ClpX and a three-helix minibinder, round by round

The target was ClpX, the ATP-dependent Clp protease ATP-binding subunit, from Actinomycetota; the stretch modelled may be only one domain of it. ClpX is known for unfolding proteins and feeding them to a partner protease.

The target sequence: MADVKEKPAIASCSFCRKPNSEVEKLVAGPGVFICDGCVTLAARVIADASTVSTSDSPVAPWDVEMSLDAVLATLGSVAAAGEQAERNLAIWVAKARSLGGTWSQIGQALGMARQSAWERFAAED

The binder was a minibinder of 87 residues, built from three helices.

The starting sequence: SPAERARRRIDRLEREAREVLRENPGISEAERREVRRQVRALKRLLAELQAPEAEGEEQPPGVMIMLLVGIAQNARDLQAELDRLRN

This is the structural model for those sequences.
């Protein structure tokens, strides 16, 4: 009997939140993804950037002017992308365990105490 | 709307850019070309922001934010360049 919890969730673009089925290509990072449409757009934004920057820091997304409705929609998108990344993190932790990684080693890699890593991930080990 | 606000900001920057270039004959041709490129880049990003609305389509929040941040960054950089060229 197949374990339903082993079935991965449908991957979605971390930028536009479109699922794999709605895009031509989805490029995988370790816990984030970007689709062909968002790659094209990001490349345009980069290509249009000034060759002379006047600030040490980029404009933060939360500093742009937005309506309440747009901010609320943004919360949903950020939360969904974060949940996807967390699910993928748990998969990476499980992979580390399958390779003989200790909770101490995983904790060190994640910048947390051994017990904290165990509490966060062991139920799904 | 965020697109209308961005349009007004870009229009103001374009007008200021033309004034700065007109009133400062010492600005090099290379500098003039770069200012014009920056104005065109802002207008191109704005057009991408507005295109889904003109076609009756919804703009995903992540796409809208990417465009708005890009516009804001480029607008800030153009303003700083115009201030430098004026002085």
């Amino acid at each position: 009997m197949a374990d339903v919890k082993e079935k991965p969730a449908i991957a979605s673009c971390s930028f536009c939140r479109k699922p794999n089925s709605e895009v031509e290509k989805l490029v995988a990072g370790p816990g984030v993804f970007i689709c062909d449409g968002c790659v094209t757009l990001a490349a345009r934004v980069i290509a249009d950037a000034s060759t002379v920057s006047t600030s040490d820091s980029p404009v933060a997304p939360w500093d742009v002017e937005m309506s309440l409705d747009a901010v609320l929609a943004t919360l949903g998108s950020v939360a969904a992308a974060g949940e996807q990344a967390e699910r993928n993190l748990a998969i990476w932790v499980a992979k580390a365990r399958s390779l003989g990684g200790t909770w101490s080693q995983i904790g060190q890699a994640l910048g947390m105490a051994r017990q904290s890593a165990w509490e966060r991930f062991a139920a799904e080990d | 709307s965020p697109a209308e606000r961005a349009r007004r900001r870009i229009d103001r920057l374009e007008r200021e850019a033309r004034e700065v270039l007109r009133e400062n004959p010492g600005i090099s041709e290379a500098e003039r070309r770069e200012v014009r490129r920056q104005v065109r880049a802002l207008k191109r990003l704005l057009a991408e922001l507005q295109a889904p609305e003109a076609e009756g389509e919804e703009q995903p929040p992540g796409v809208m934010i990417m465009l708005l941040v890009g516009i804001a960054q480029n607008a800030r950089d153009l303003q700083a360049e115009l201030d430098r060229l004026r002085n």

In the starting model, helices 2 and 3 did most of the work. On helix 3, M66 sat among the target's F15, L41, A42 and V45, with I65, L67, L68 and V69 packed alongside. On helix 2, the binder's R44 formed a salt bridge with the target's D48, while the binder's E48 formed one with the target's R44. Helix 1 contributed R5, paired with the target's E65. None of this was measured at the bench: the structures are computed, and so is every verdict on whether a variant was better or worse. Each round was compared with the incumbent, the best design up to that point.

The first round paired Q38D on helix 2 with M66A on helix 3. Relative to the incumbent, the double mutant was predicted to bind worse, so the starting design stayed. Q38 had hydrogen-bonded to the target's S50, and M66 had filled a greasy patch. The variant had no reliably placed interface to inspect. Alanine's smaller side chain probably gave up packing, but the two mutations can't be separated.

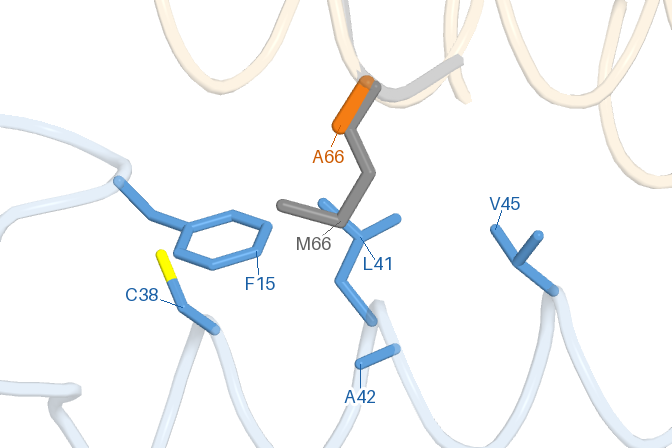
Close-up of M66A near the target's F15, C38, L41, A42 and V45, with the old side chain gray, the new one orange and the target's residues blue. Dashes in these pictures mark polar contacts in a single prediction; some don't hold up in repeat predictions, and the text doesn't count them.

The next round was P2E, near the start of helix 1. Under P2E, predicted affinity for the target went up, and the mutation was carried forward. P2 had only brushed the target's E65. E2 hydrogen-bonded to S67, both to its side chain and to its backbone, and packed against A70. The likely reason is that glutamate offers a polar group that proline's side chain lacks.

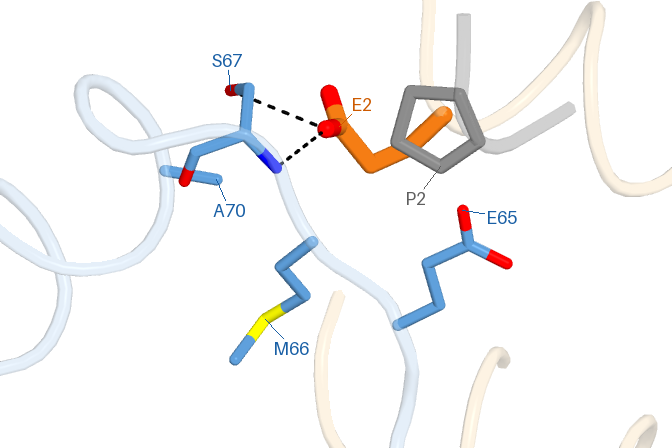
Close-up of P2E, with the target's E65, M66, S67 and A70.

Then came E4A on helix 1 together with E48D on helix 2. The variant's affinity was estimated to be lower than the incumbent's, and neither mutation was kept. E4 had no steady contact with the target. E48 packed on L41 and R44 of the target and held that R44 in a salt bridge. The new interface could not be placed with confidence, so the contacts don't say which mutation mattered.

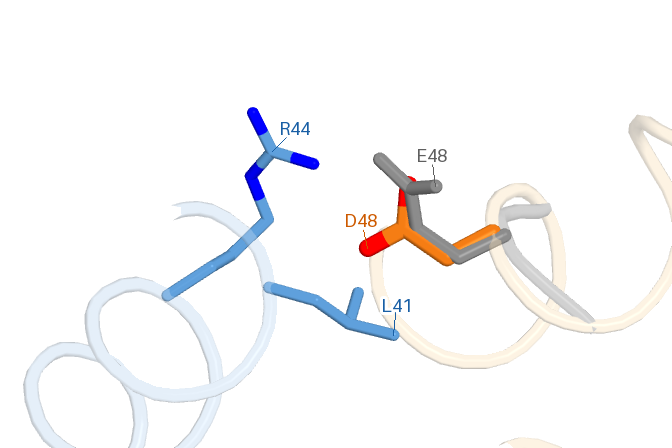
Close-up of E48D, laid onto the earlier design's pose, with the target's L41 and R44.

The following round joined L45M on helix 2 to M66E on helix 3. The pair was expected to weaken the complex with the target, and the incumbent held its place. L45 had packed on the target's V45, and M66 on F15, L41 and A42. The model gave no dependable view of the replacements. A charged glutamate among nonpolar neighbors is a plausible cost, though L45M may have contributed.

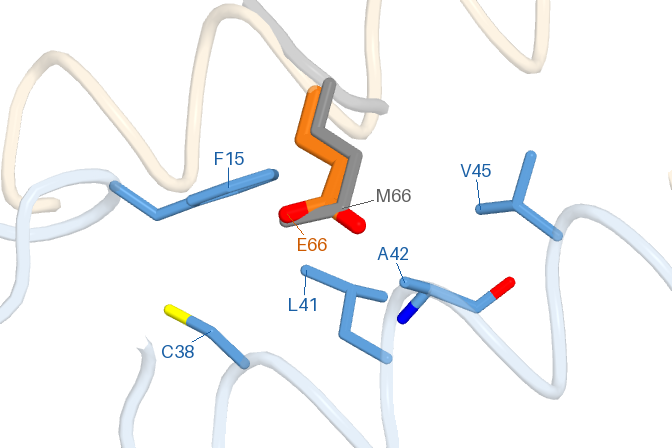
Close-up of M66E, with the target's F15, C38, L41, A42 and V45.

Next were R76Q and D77Q, neighbors on helix 3. Predicted affinity stood level with the incumbent's, and the incumbent was retained. R76 gave up its hydrogen bond to the backbone of the target's S57, and Q76 made only glancing contact there. Q77 kept D77's packing on S50 and added a hydrogen bond to that residue's backbone. One loss and one gain may have roughly cancelled.

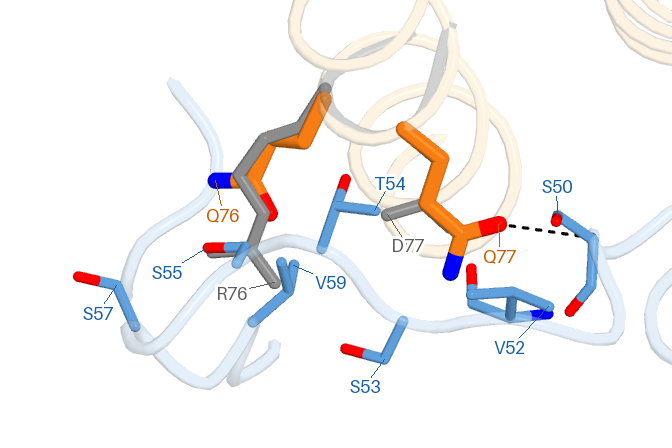
Close-up of R76Q and D77Q, with the target's S50, V52, S53, T54, S55, S57 and V59.

A larger set followed: L45H on helix 2, with V63F, I65M and L67G on helix 3. Relative to the incumbent, this variant was predicted to bind far worse, and it was dropped. The four original side chains had all packed on the target: L45 on V45, V63 on C16 and L41, I65 on P61 and M66, and L67 on L41. No trustworthy new pose emerged. Losing nonpolar surface at 45 and 67 probably hurt, but no single mutation can be blamed.

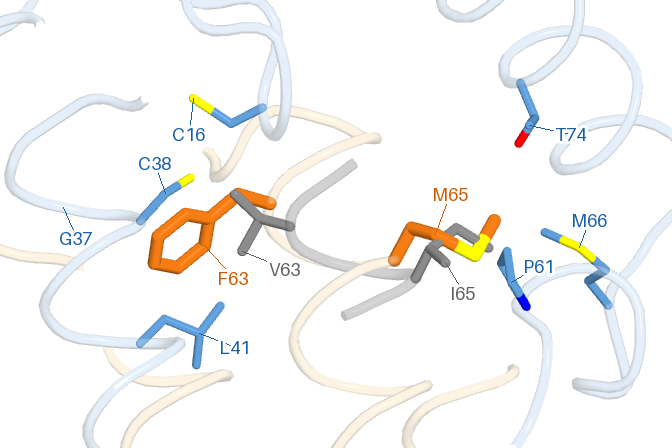
Close-up of V63F and I65M, with the target's C16, G37, C38, L41, P61, M66 and T74.

E48D then came back on its own. Under E48D, predicted affinity dropped a long way, and glutamate stayed at 48. E48 still had its salt bridge with the target's R44 and its packing on L41 and R44. Aspartate keeps the negative charge on a side chain one carbon shorter. With no confident placement for it, the contacts don't explain so large a fall.

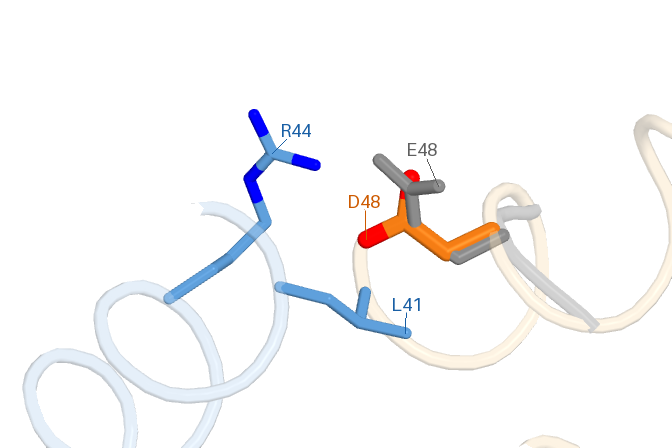
Close-up of E48D, laid onto the earlier design's pose, with the target's L41 and R44.

The next round changed four places: E57R in the loop, and L68M, G70P and Q73K on helix 3. The variant's affinity was estimated to be higher than the incumbent's, and all four became part of the new incumbent. Residue 57 touched nothing on the target before or after. M68 kept L68's packing on V64. P70 packed on V45, which G70 had barely reached. K73 still packed on V59 but lost Q73's hydrogen bond to that residue's backbone. Proline's extra nonpolar surface may have helped, but the credit belongs to the group.

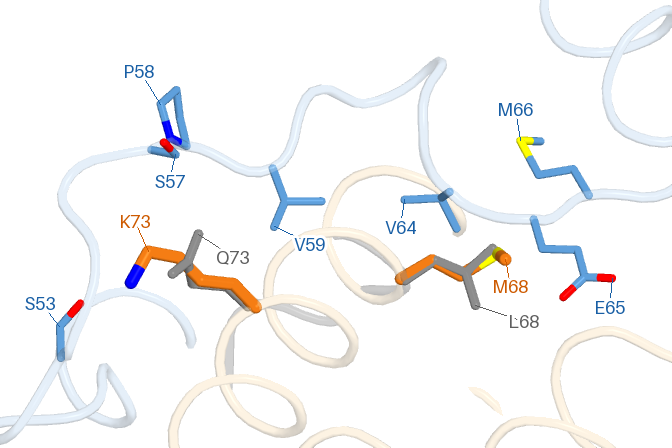
Close-up of L68M and Q73K, with the target's S53, S57, P58, V59, V64, E65 and M66.

M66F was tried alone next. It was expected to weaken the complex with the target, so methionine remained. F66 still packed on F15, L41 and A42 but lost C38. Farther along helix 3, N74 lost its hydrogen bond to the backbone of the target's D48, and E81 its packing on V52. The stiffer aromatic ring probably fitted this patch less well than flexible methionine.

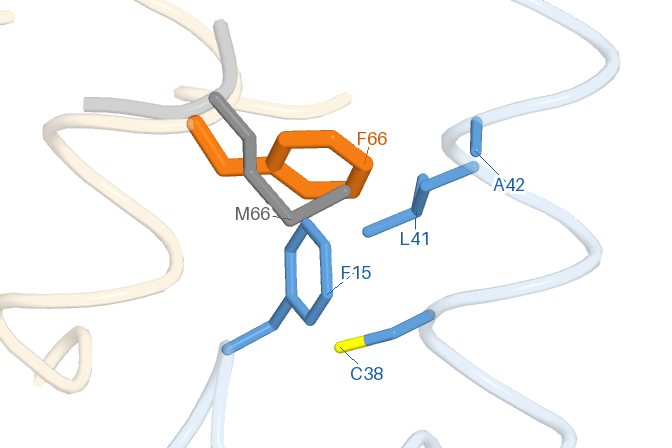
Close-up of M66F, with the target's F15, C38, L41 and A42.

The round after that combined E48D on helix 2 with V63P on helix 3. Predicted affinity stood above the incumbent's, and both mutations were carried forward. D48 kept the salt bridge with the target's R44 and also packed on L41. P63 kept V63's packing on C16. Nearby, P61 and I65 both gained T74, while R37 lost its hydrogen bond to the backbone of A49. Aspartate's shorter side chain evidently could work at 48 in this setting. Whether V63P or the earlier changes made the difference was not isolated.

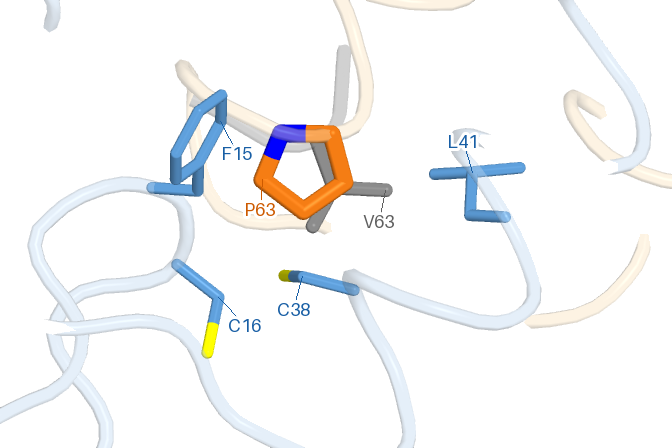
Close-up of V63P, with the target's F15, C16, C38 and L41.

N74Y and E81L, both on helix 3, came next. Relative to the incumbent, the pair was predicted to bind better, and it was adopted. N74 had hydrogen-bonded to the backbone of the target's D48 and S50. Y74 bonded instead to the backbone of A49 and packed on V52 and T54. Residue 81 had no steady contact either way. Tyrosine's large aromatic side chain, which also carries a hydroxyl, probably suited a spot offering both packing and polar partners.

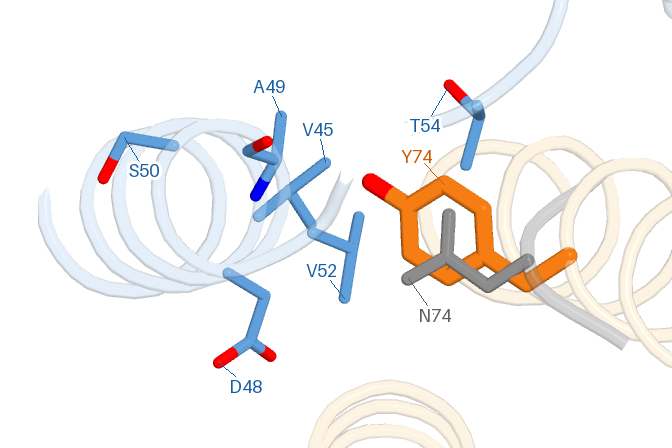
Close-up of N74Y, with the target's V45, D48, A49, S50, V52 and T54.

Then there was G62E, at the start of helix 3. Under G62E, predicted affinity went down sharply, and glycine was kept. G62 had only grazed the target's F15. E62 packed on F15 and S77 and hydrogen-bonded to S77, yet L45 lost its packing on V45 and D48, and P60 lost C16. The bulkier, charged side chain probably disturbed its neighbors more than its own contacts repaid.

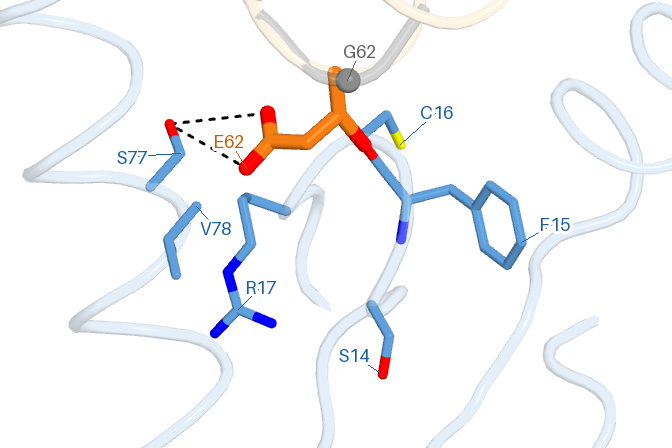
Close-up of G62E, with the target's S14, F15, C16, R17, S77 and V78.

A72I and K73E followed, side by side on helix 3. The variant's affinity was estimated to be far lower than the incumbent's, and neither mutation was retained. A72 had lightly touched V59 and V64. K73 was by now hydrogen-bonded to T54 and to the backbone of S55, and packed on V59. The replacements had no secure pose. Reversing the charge at 73 may have mattered, as may the added bulk at 72.

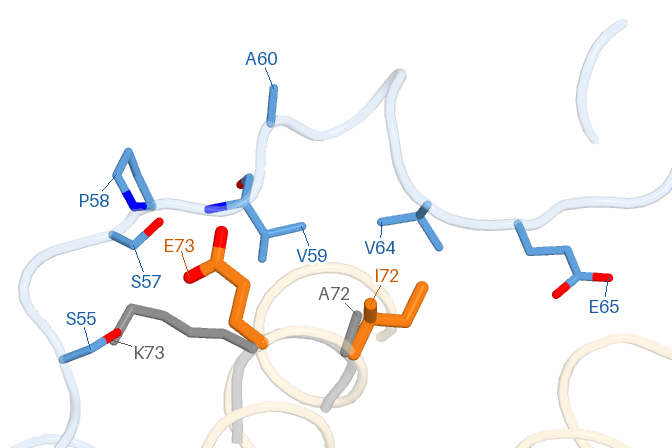
Close-up of A72I and K73E, laid onto the earlier design's pose, with the target's S55, S57, P58, V59, A60, V64 and E65.

E4A, on helix 1, was next tested by itself. It was expected to leave the complex with the target essentially unchanged, and E4 stayed. Neither side chain had a steady target contact, which fits the flat result. The only contact lost was L45's packing on V45.

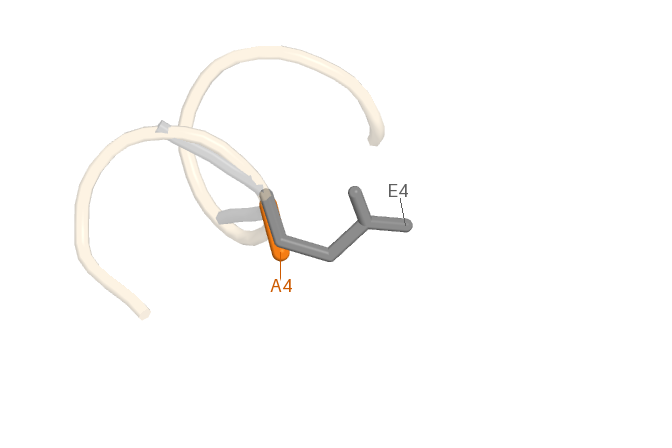
Close-up of E4A, where no target residue is close enough to be drawn.

The next pair was M66F and K73Q, both on helix 3. Predicted affinity stood far below the incumbent's, and both were discarded. M66 had been packing on F15, L41 and A42, and K73 was holding T54, S55 and V59. The modelled interface was too uncertain to read. F66 had already looked worse alone in an earlier background, and glutamine gives up lysine's positive charge, so either may have contributed.

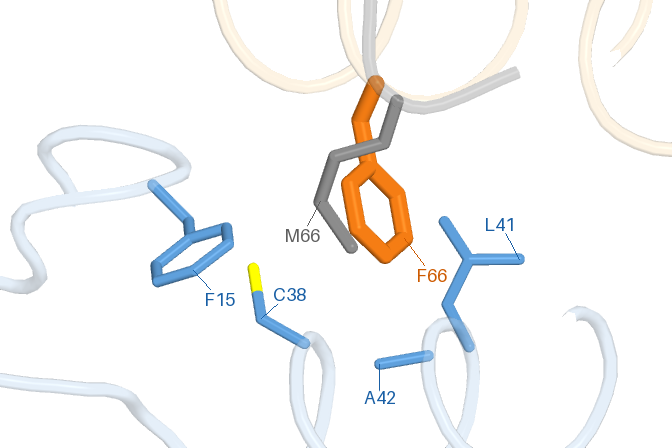
Close-up of M66F, with the target's F15, C38, L41 and A42.

G62E then returned, joined by R76Y farther along helix 3. Relative to the incumbent, the pair was predicted to bind far worse, and it went no further. R76 had hydrogen-bonded to S55 and to the backbone of S57. No firm pose showed what Y76 did instead. G62E alone had already brought a large fall, so this round says little about tyrosine at 76.

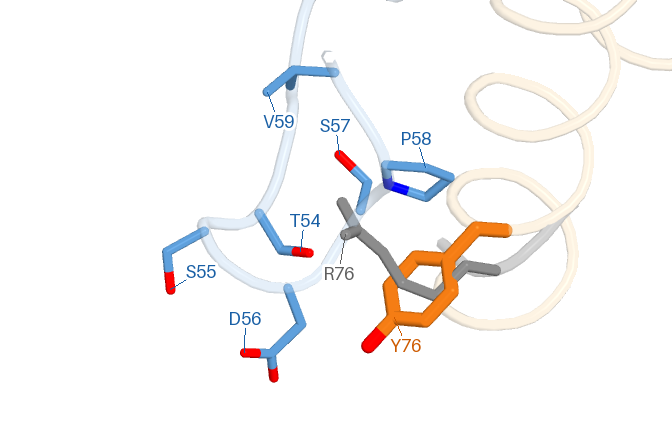
Close-up of R76Y, with the target's T54, S55, D56, S57, P58 and V59.

The last round put R40A on helix 2 with Q59I in the loop. Under these two mutations, predicted affinity went up, and both were kept. Neither position touched the target before or after, and L45 lost its packing on V45. The contacts don't explain the gain.

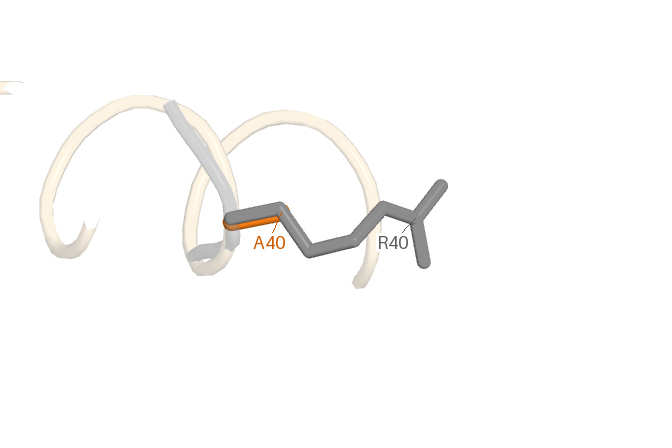
Close-up of R40A, where no target residue is close enough to be drawn.

That made the last variant the best overall, predicted to bind far better than the starting design.

The final sequence: SEAERARRRIDRLEREAREVLRENPGISEAERREVRRQVAALKRLLADLQAPEAEGREIPPGPMIMLMVPIAKYARDLQALLDRLRN

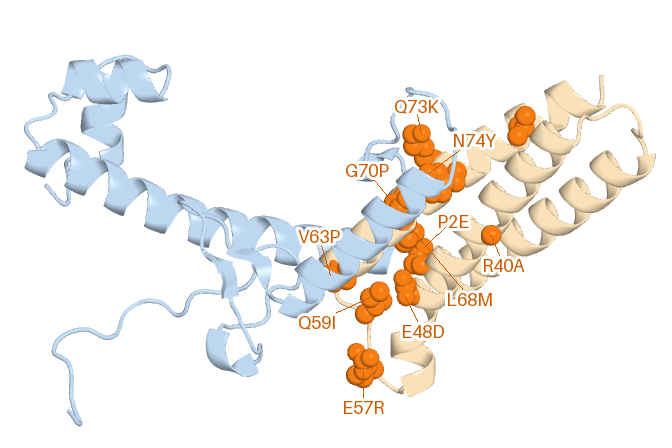
The whole final complex, with the target pale blue, the binder pale orange, and the side chains that differ from the start shown as orange spheres.

What does this target want from a binder? The predictions favor a nonpolar face on helix 3. M66 belongs against F15, L41 and A42: phenylalanine looked worse there alone, and alanine and glutamate looked worse in pairs. I65, L67, M68 and V69 extend that face, though they were never tested singly. Position 62 should stay small, since glutamate fell far both times it appeared. Opposite the target's R44, position 48 needs a negative charge. Glutamate served early and aspartate later, so that choice depends on the surroundings.

Around the target's residues 49 to 59, the predictions favor side chains that can both pack and hydrogen-bond. Y74 and K73 fit that description, though both arrived with other mutations; glutamate and glutamine at 73 appeared only in pairs that fell far. At the edge, E2 is the clearest single gain, through its hydrogen bonds to S67. The things to avoid are charge in the nonpolar patch, bulk at 62, and the assumption that a new contact must be a net gain.